# A nanobody against a tRNA methyltransferase, substitution by substitution

We begin with a nanobody of 126 residues, sitting mainly against a helical patch of its target, the tRNA (pseudouridine(54)-N(1))-methyltransferase of Candidatus Aenigmatarchaeota archaeon.

Here is the nanobody: QVQLVESGGGSVQAGGSLRLSCAASGNTSSVKQYGWFRQAPGKEREGVAALFAKFDVTYYADSVKGRFTVSLDNAKNTVYLQMNSLKPEDTALYYCAAALDFSGKPPGDPEDYDYWGQGTQVTVSA

And here is the target: MRRFVVFSAKGRTRGDFKDLMKAGRLDIIAHSVIASLFLSHGIRKNVELHVILNGPPDPPKHIIFCYDEKIPISKKDVGELLRATLWKYKKGKLVRAFPGVFIEKKSFEEVLEELSSYPIYLLDRKGKNFEEVKIGENPVFVLGDHEGLPKKQYKFAKKICRERVSVGPFDYFTSQCIVVVNNFLDRKNIW

Computed backbone of the complex, before any changes:
């Protein structure tokens, strides 16, 4: 099982928006869903995407996207699915909003603590070359959005991670980082 | 290019039930959101319920929550409003509306909707 954890410092936590770009850049989250789960003719069965939205009005929101045979997702519907998922939130519950889509109120730190039995890798341009790191089983990859991880979240992730890893010499988009990680693991048969 | 035709209005005693239908035709695949609105004499048109066309998400005004249910039959392209425990205050002309884009806050404002039916009268007597 591959897990991606994406933190969105300003991502809106209610589905009362029209435009993803104006909702704290939820377009980046939509691209992350596509990059993590989609192939040209299917959806990856061995990937969980964990999104933490920390923007107004009711942070935090933890959304999980994973494979389900009946998952109601296509590449052009991801934004609508994200909006609909936010409307399905119920206080004090882990809600199965749709097949393969879950929502709850949980912080970035709480999510990483729950995943701490798995090897956690923090994506960082200054980290060790990802291709030179021996990736453990059931790896967790931690990313920020276009602004990166805020200082508090970065410090927490750095403390709990097994290794800081780099996917290349530039500051890539979140979705580009996910594609590179997925492609490398595919070529190495790491599932 | 979406046409909406409401039906099922009528007169009922307080505590009774009615089911409104909204038959949608034309380019219905472009619709993102359906809404039900109502307008009592001398009052502004107000949102009653909304439904996302693709996903199973519904929204209700506080005044009708728990009494009204909105649904969509995709095979018939028909939106329903089941109205239970009706009150005299529910007396109004009821409109079905369709939006080609999301309204922000469902049900939203009337200006958020692109297509409208002609309305069906609901009258609730004491």

We number each chain sequentially, without an antibody numbering scheme. In the binder's CDR2 loop, F55 settles among several target side chains, while F52 and Y59 meet target W87, as does P106 from CDR3. Binder K32, K54 and D112 form salt bridges with target E80, D77 and K18, respectively.

Every structure and change in binding here is computed, not measured. We compare each variant with the parent sequence, meaning the best design so far.

## 1. P106Y

We first put tyrosine in place of CDR3's P106, which rests against target W87. With the parent sequence as the baseline, P106Y lowers predicted affinity. The variant has no reliable pose, but perhaps the loop, as it stands, benefits from proline's rigidity.

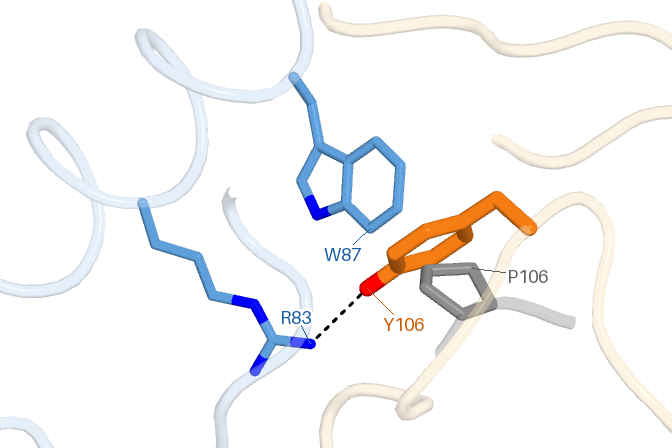
P106Y, with the old side chain in gray, the new one in orange, and target R83 and W87 in blue. These views use one predicted model apiece and draw its polar contacts as dashes; the text follows the consensus of the predictions, so the two can differ.

## 2. K54N

In CDR2, K54 lies against target D77 and forms a salt bridge with it. Scoring K54N suggests poorer binding. Its new contacts are uncertain, but asparagine is short and neutral, and this parent may depend on the charge pair.

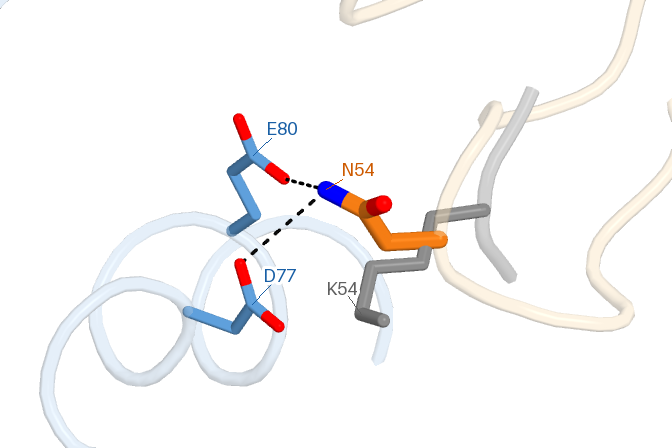
K54N with target D77 and E80.

## 3. V57E

Binder V57, which touches target A84 and K88, becomes glutamate. From what the model says, this likely diminishes binding. You might imagine a salt bridge to that lysine, but no trustworthy pose emerges. A charge may be unwelcome beside the alanine's methyl group.

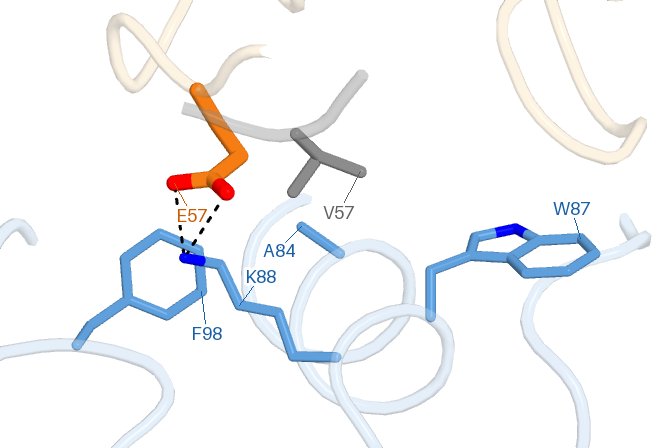
V57E with target A84, W87, K88 and F98.

## 4. D56N

Binder D56 has a backbone hydrogen bond with target K88, and asparagine keeps its shape while removing its charge. Our model estimates that D56N weakens binding. Without a dependable structure, we can only suspect that the negative charge helps near the lysine.

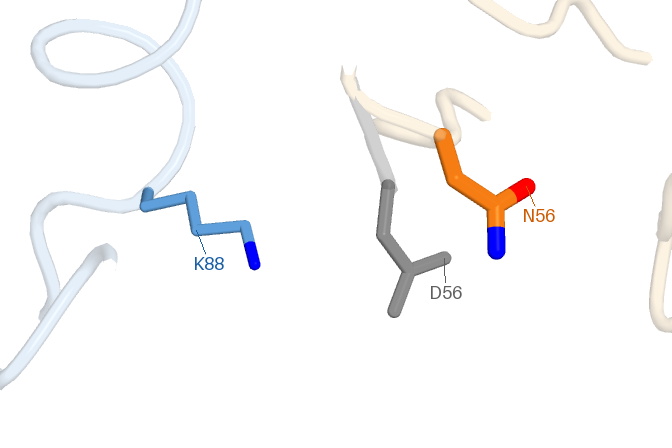
D56N with target K88.

## 5. F55L and F102D

Now two binder rings change together: F55, among target P72, E80, L81, A84 and F98, and F102, against target E80 and R83. Taken as a pair, F55L and F102D appear to disfavor predicted binding. Neither new residue can be placed securely. Lost aromatic surface is a plausible cause, though we cannot divide the blame.

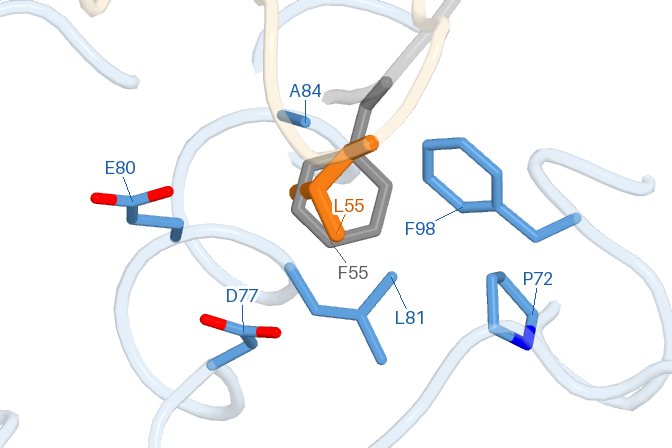
F55L with target P72, D77, E80, L81, A84 and F98.

## 6. F55S and P106V

Here serine replaces binder F55 in that same pocket, and valine replaces binder P106 beside target W87. Scored against the parent sequence, the variant's predicted binding is judged worse. The pose is unresolved. Serine would probably leave the largely hydrophobic pocket underfilled, but losing the proline could also matter.

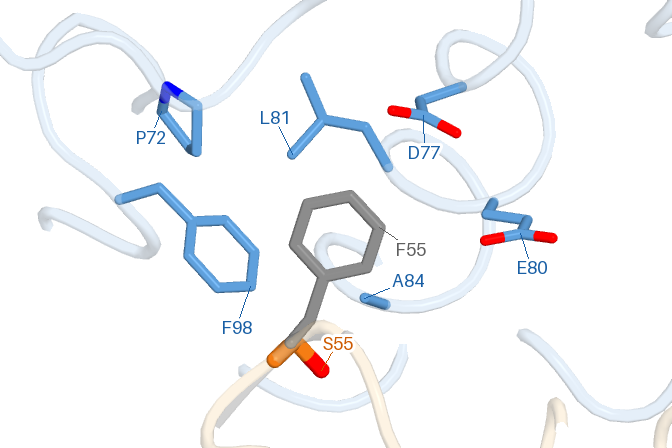
F55S, laid onto the earlier design's pose, with target P72, D77, E80, L81, A84 and F98.

## 7. D56G

We return to binder D56, with its backbone hydrogen bond to target K88, and remove the side chain. Relative to the parent sequence, D56G lowers computed affinity. We get no firm geometry. Glycine may loosen the loop, though what it shares with the asparagine variant is the missing charge.

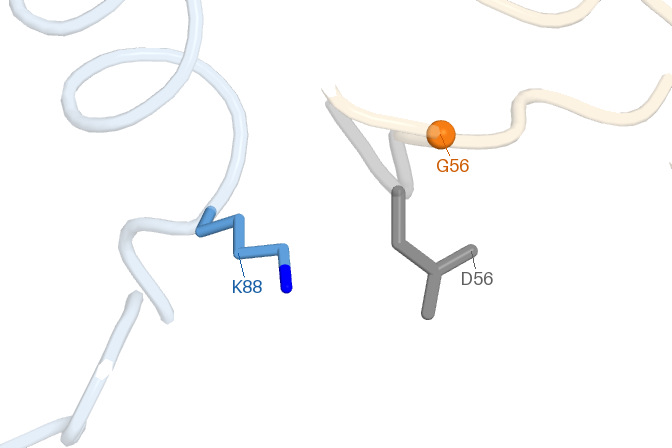
D56G with target K88.

## 8. Q33L

In CDR1, Q33 only grazes target R83. Scoring Q33L suggests poorer binding to the target. The model cannot settle on a pose, and so light an original contact does not explain the loss.

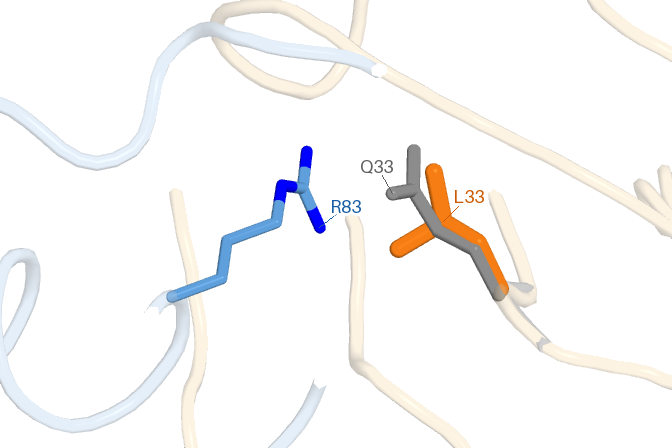
Q33L, laid onto the earlier design's pose, with target R83.

## 9. K54Q

Glutamine, neutral but longer than asparagine, now replaces binder K54, the partner of target D77. From what the model says, K54Q likely diminishes binding. Its placement is uncertain, but two neutral amides faring worse suggests that the starting design draws on the positive charge. That design remains our parent sequence.

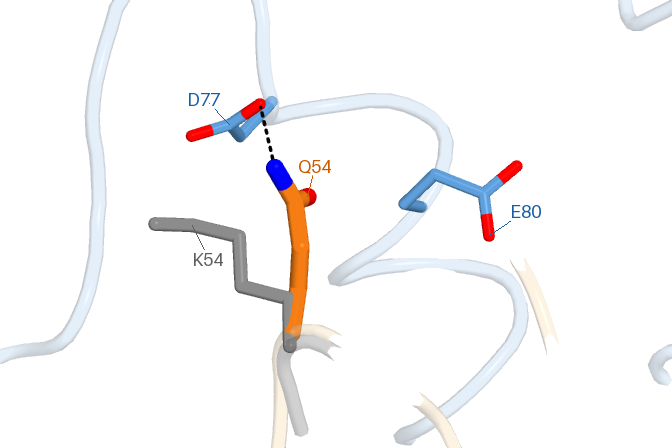
K54Q with target D77 and E80.

## 10. F102W

Binder F102, lying against target E80 and R83, grows into tryptophan. Our model estimates that F102W boosts binding, and we carry it forward.

The new ring keeps both contacts and also reaches target F17, K18, L20 and G79. Elsewhere, binder K54 gains a salt bridge with target E80, and binder S103 gains a backbone hydrogen bond with target R83. The broader indole seems to span the gap between the helix and a neighboring target loop, which may steady the whole interface.

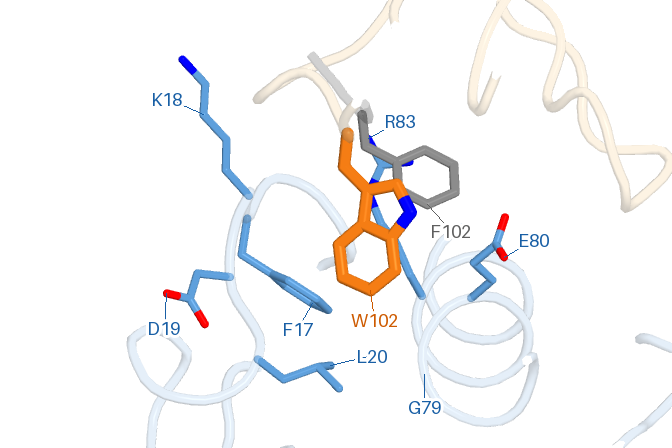
F102W with target F17, K18, D19, L20, G79, E80 and R83.

## 11. Q33W and G104K

In the new parent sequence, Q33 brushes target R83, and G104 has a backbone hydrogen bond with the same arginine. Taken together, Q33W and G104K appear to disfavor predicted binding strongly. No credible pose results. Tryptophan might crowd its neighbors, or the new lysine might be repelled by target K18 and R83; we cannot separate the two effects.

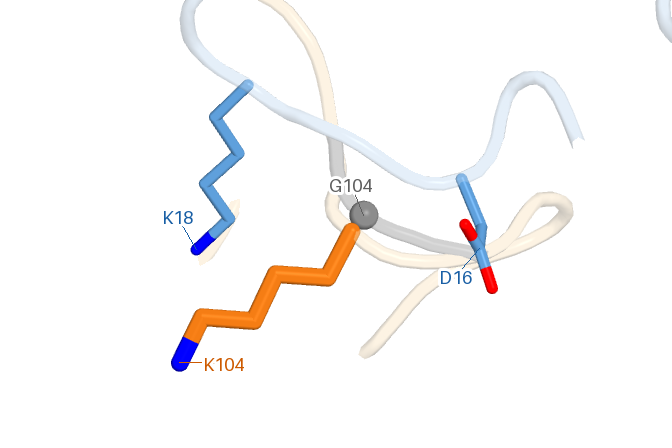
G104K, laid onto the earlier design's pose, with target D16 and K18.

## 12. P106Y

Binder P106 still rests on target W87, and we try tyrosine there with W102 in place. Scored against the parent sequence, this variant's predicted binding is judged far worse. Its contacts cannot be assigned with confidence. Possibly a loop with a flexible glycine at 104 needs the proline to hold its shape.

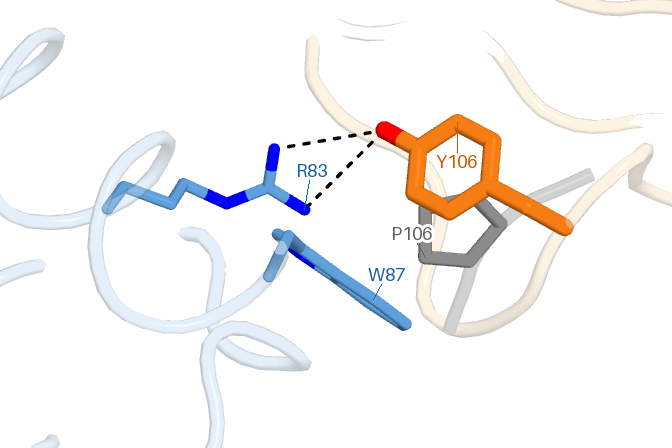
P106Y with target R83 and W87.

## 13. G104A

This substitution adds just a methyl group to binder G104, which has the backbone hydrogen bond with target R83. Against the parent baseline, G104A lowers predicted affinity. The pose is again unclear. Alanine may restrict the backbone while offering too little contact in return.

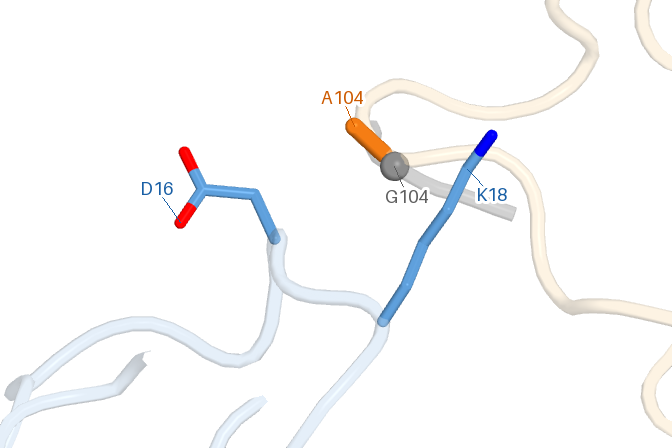
G104A with target D16 and K18.

## 14. Y59F

In CDR2, Y59 leans on target W87, and phenylalanine removes only its hydroxyl. Scoring Y59F suggests much better binding, so it joins F102W in the parent sequence.

The ring still meets the same tryptophan, so the contacts do not explain such a large gain. One possibility is that the hydroxyl was shielded from water without finding a good hydrogen bond partner.

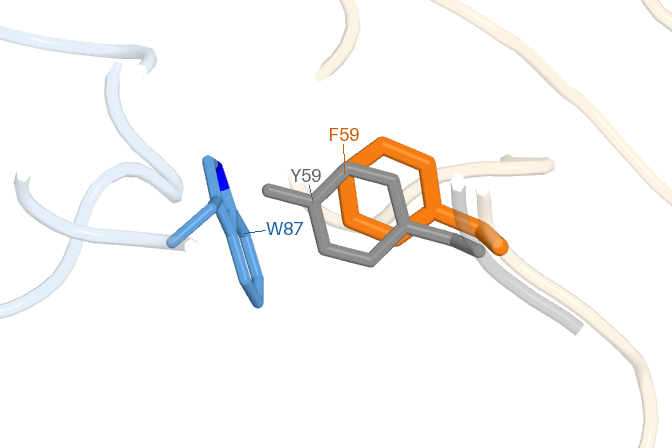
Y59F with target W87.

## 15. G104I and P106Y

Binder G104 now skims target G15, D16, F17, K18 and W87, while binder P106 stays against that tryptophan. They become isoleucine and tyrosine. From what the model says, the pair likely enhances binding, and both substitutions go forward.

Binder I104 nestles against target D16, F17 and K18. Binder Y106 keeps the contact with target W87 and adds a hydrogen bond to target R83. In exchange, binder F52 loses target R83, and binder W102 loses target F17 and L20.

Remember that P106Y alone fares worse in two earlier backgrounds. Isoleucine may anchor the loop and make proline dispensable. But we never see G104I alone, and Y59F has arrived in the meantime, so neither substitution can claim the credit.

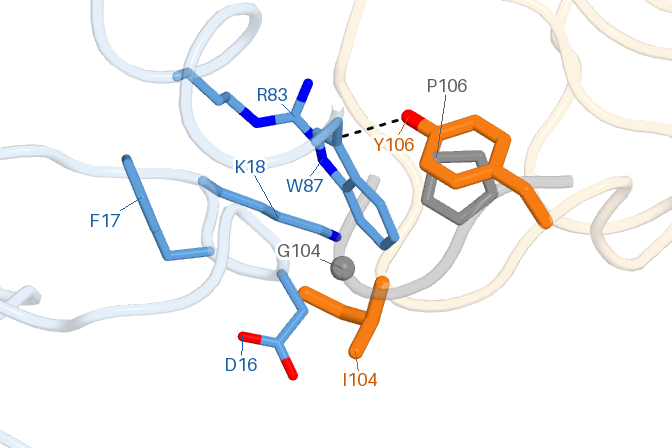
G104I and P106Y with target D16, F17, K18, R83 and W87.

## 16. V57L

Binder V57, against target A84 and K88, becomes leucine, one carbon larger. Taken on its own, V57L appears to disfavor predicted binding strongly, so valine stays.

Leucine keeps both contacts and adds target W87, while binder F52 loses its hold on that tryptophan. The longer side chain seems to displace a useful neighbor. Together with the glutamate variant, this suggests a site suited to something small and nonpolar.

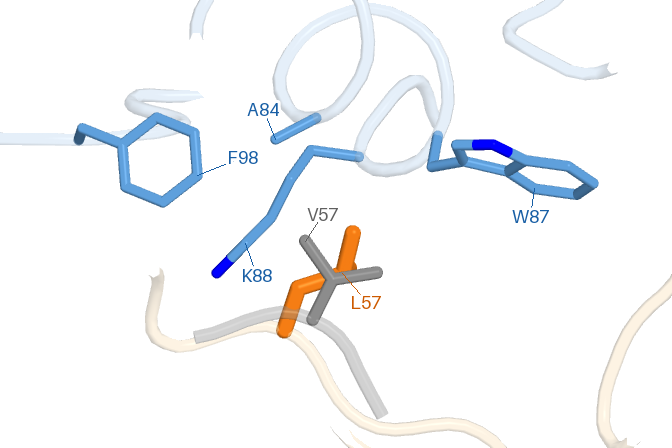
V57L with target A84, W87, K88 and F98.

## 17. K54N

Binder K54 now forms salt bridges with both target D77 and E80, and we try asparagine again. Scored against the parent sequence, its predicted binding is judged about equivalent, and we keep lysine.

Asparagine trades the salt bridges for a hydrogen bond to target E80. That bond, along with the contacts gained elsewhere, may make the charge less important than it is in the starting design.

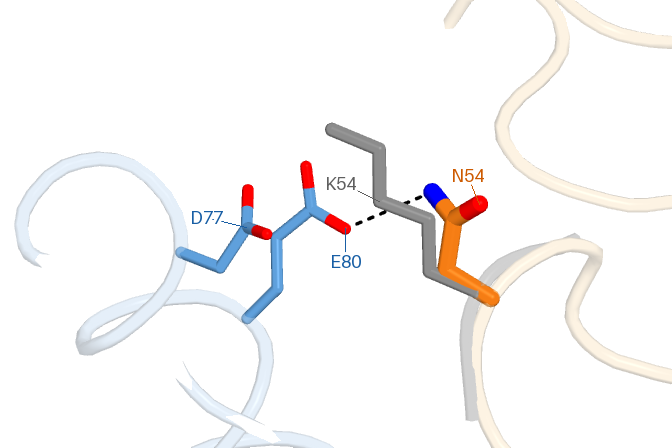
K54N with target D77 and E80.

## What this target wants

The best design carries Y59F, F102W, G104I and P106Y. It is predicted to bind far better than the starting design, and its interface is modelled with confidence.

Here is its sequence: QVQLVESGGGSVQAGGSLRLSCAASGNTSSVKQYGWFRQAPGKEREGVAALFAKFDVTFYADSVKGRFTVSLDNAKNTVYLQMNSLKPEDTALYYCAAALDWSIKYPGDPEDYDYWGQGTQVTVSA

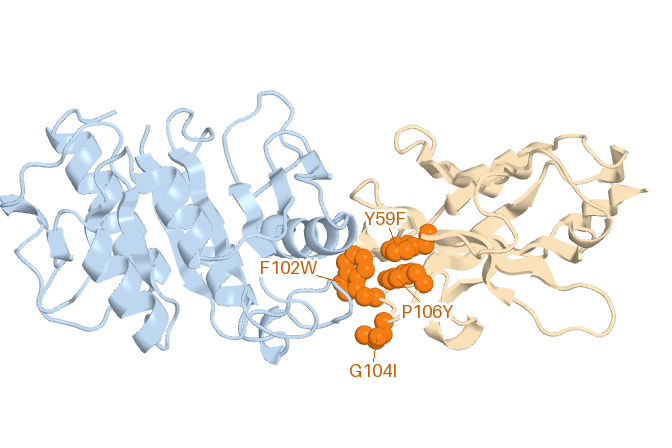
The whole final complex, with the target in pale blue, the binder in pale orange, and the side chains that differ from the start as orange spheres.

The predictions favor aromatic cover for the target's helical patch: binder F55 among target P72, E80, L81, A84 and F98, and binder F52 and F59 against target W87. At binder position 59, they clearly prefer phenylalanine to tyrosine. In CDR3, they favor tryptophan at 102 across target K18, E80 and R83, and isoleucine at 104 on the target's loop, paired with tyrosine at 106.

Around this core, binder K32 and K54 complement target E80 and D77, although asparagine at 54 does about as well in the final background. The predictions also favor keeping the binder's glutamine at 33, aspartate at 56 and compact valine at 57.

They argue against a larger or acidic residue at binder position 57, alanine at 104, and tyrosine at 106 while 104 remains glycine. Shrinking binder F55 also looks unfavorable, though we only see it alongside other substitutions. Above all, the predicted value of a substitution depends on the sequence around it.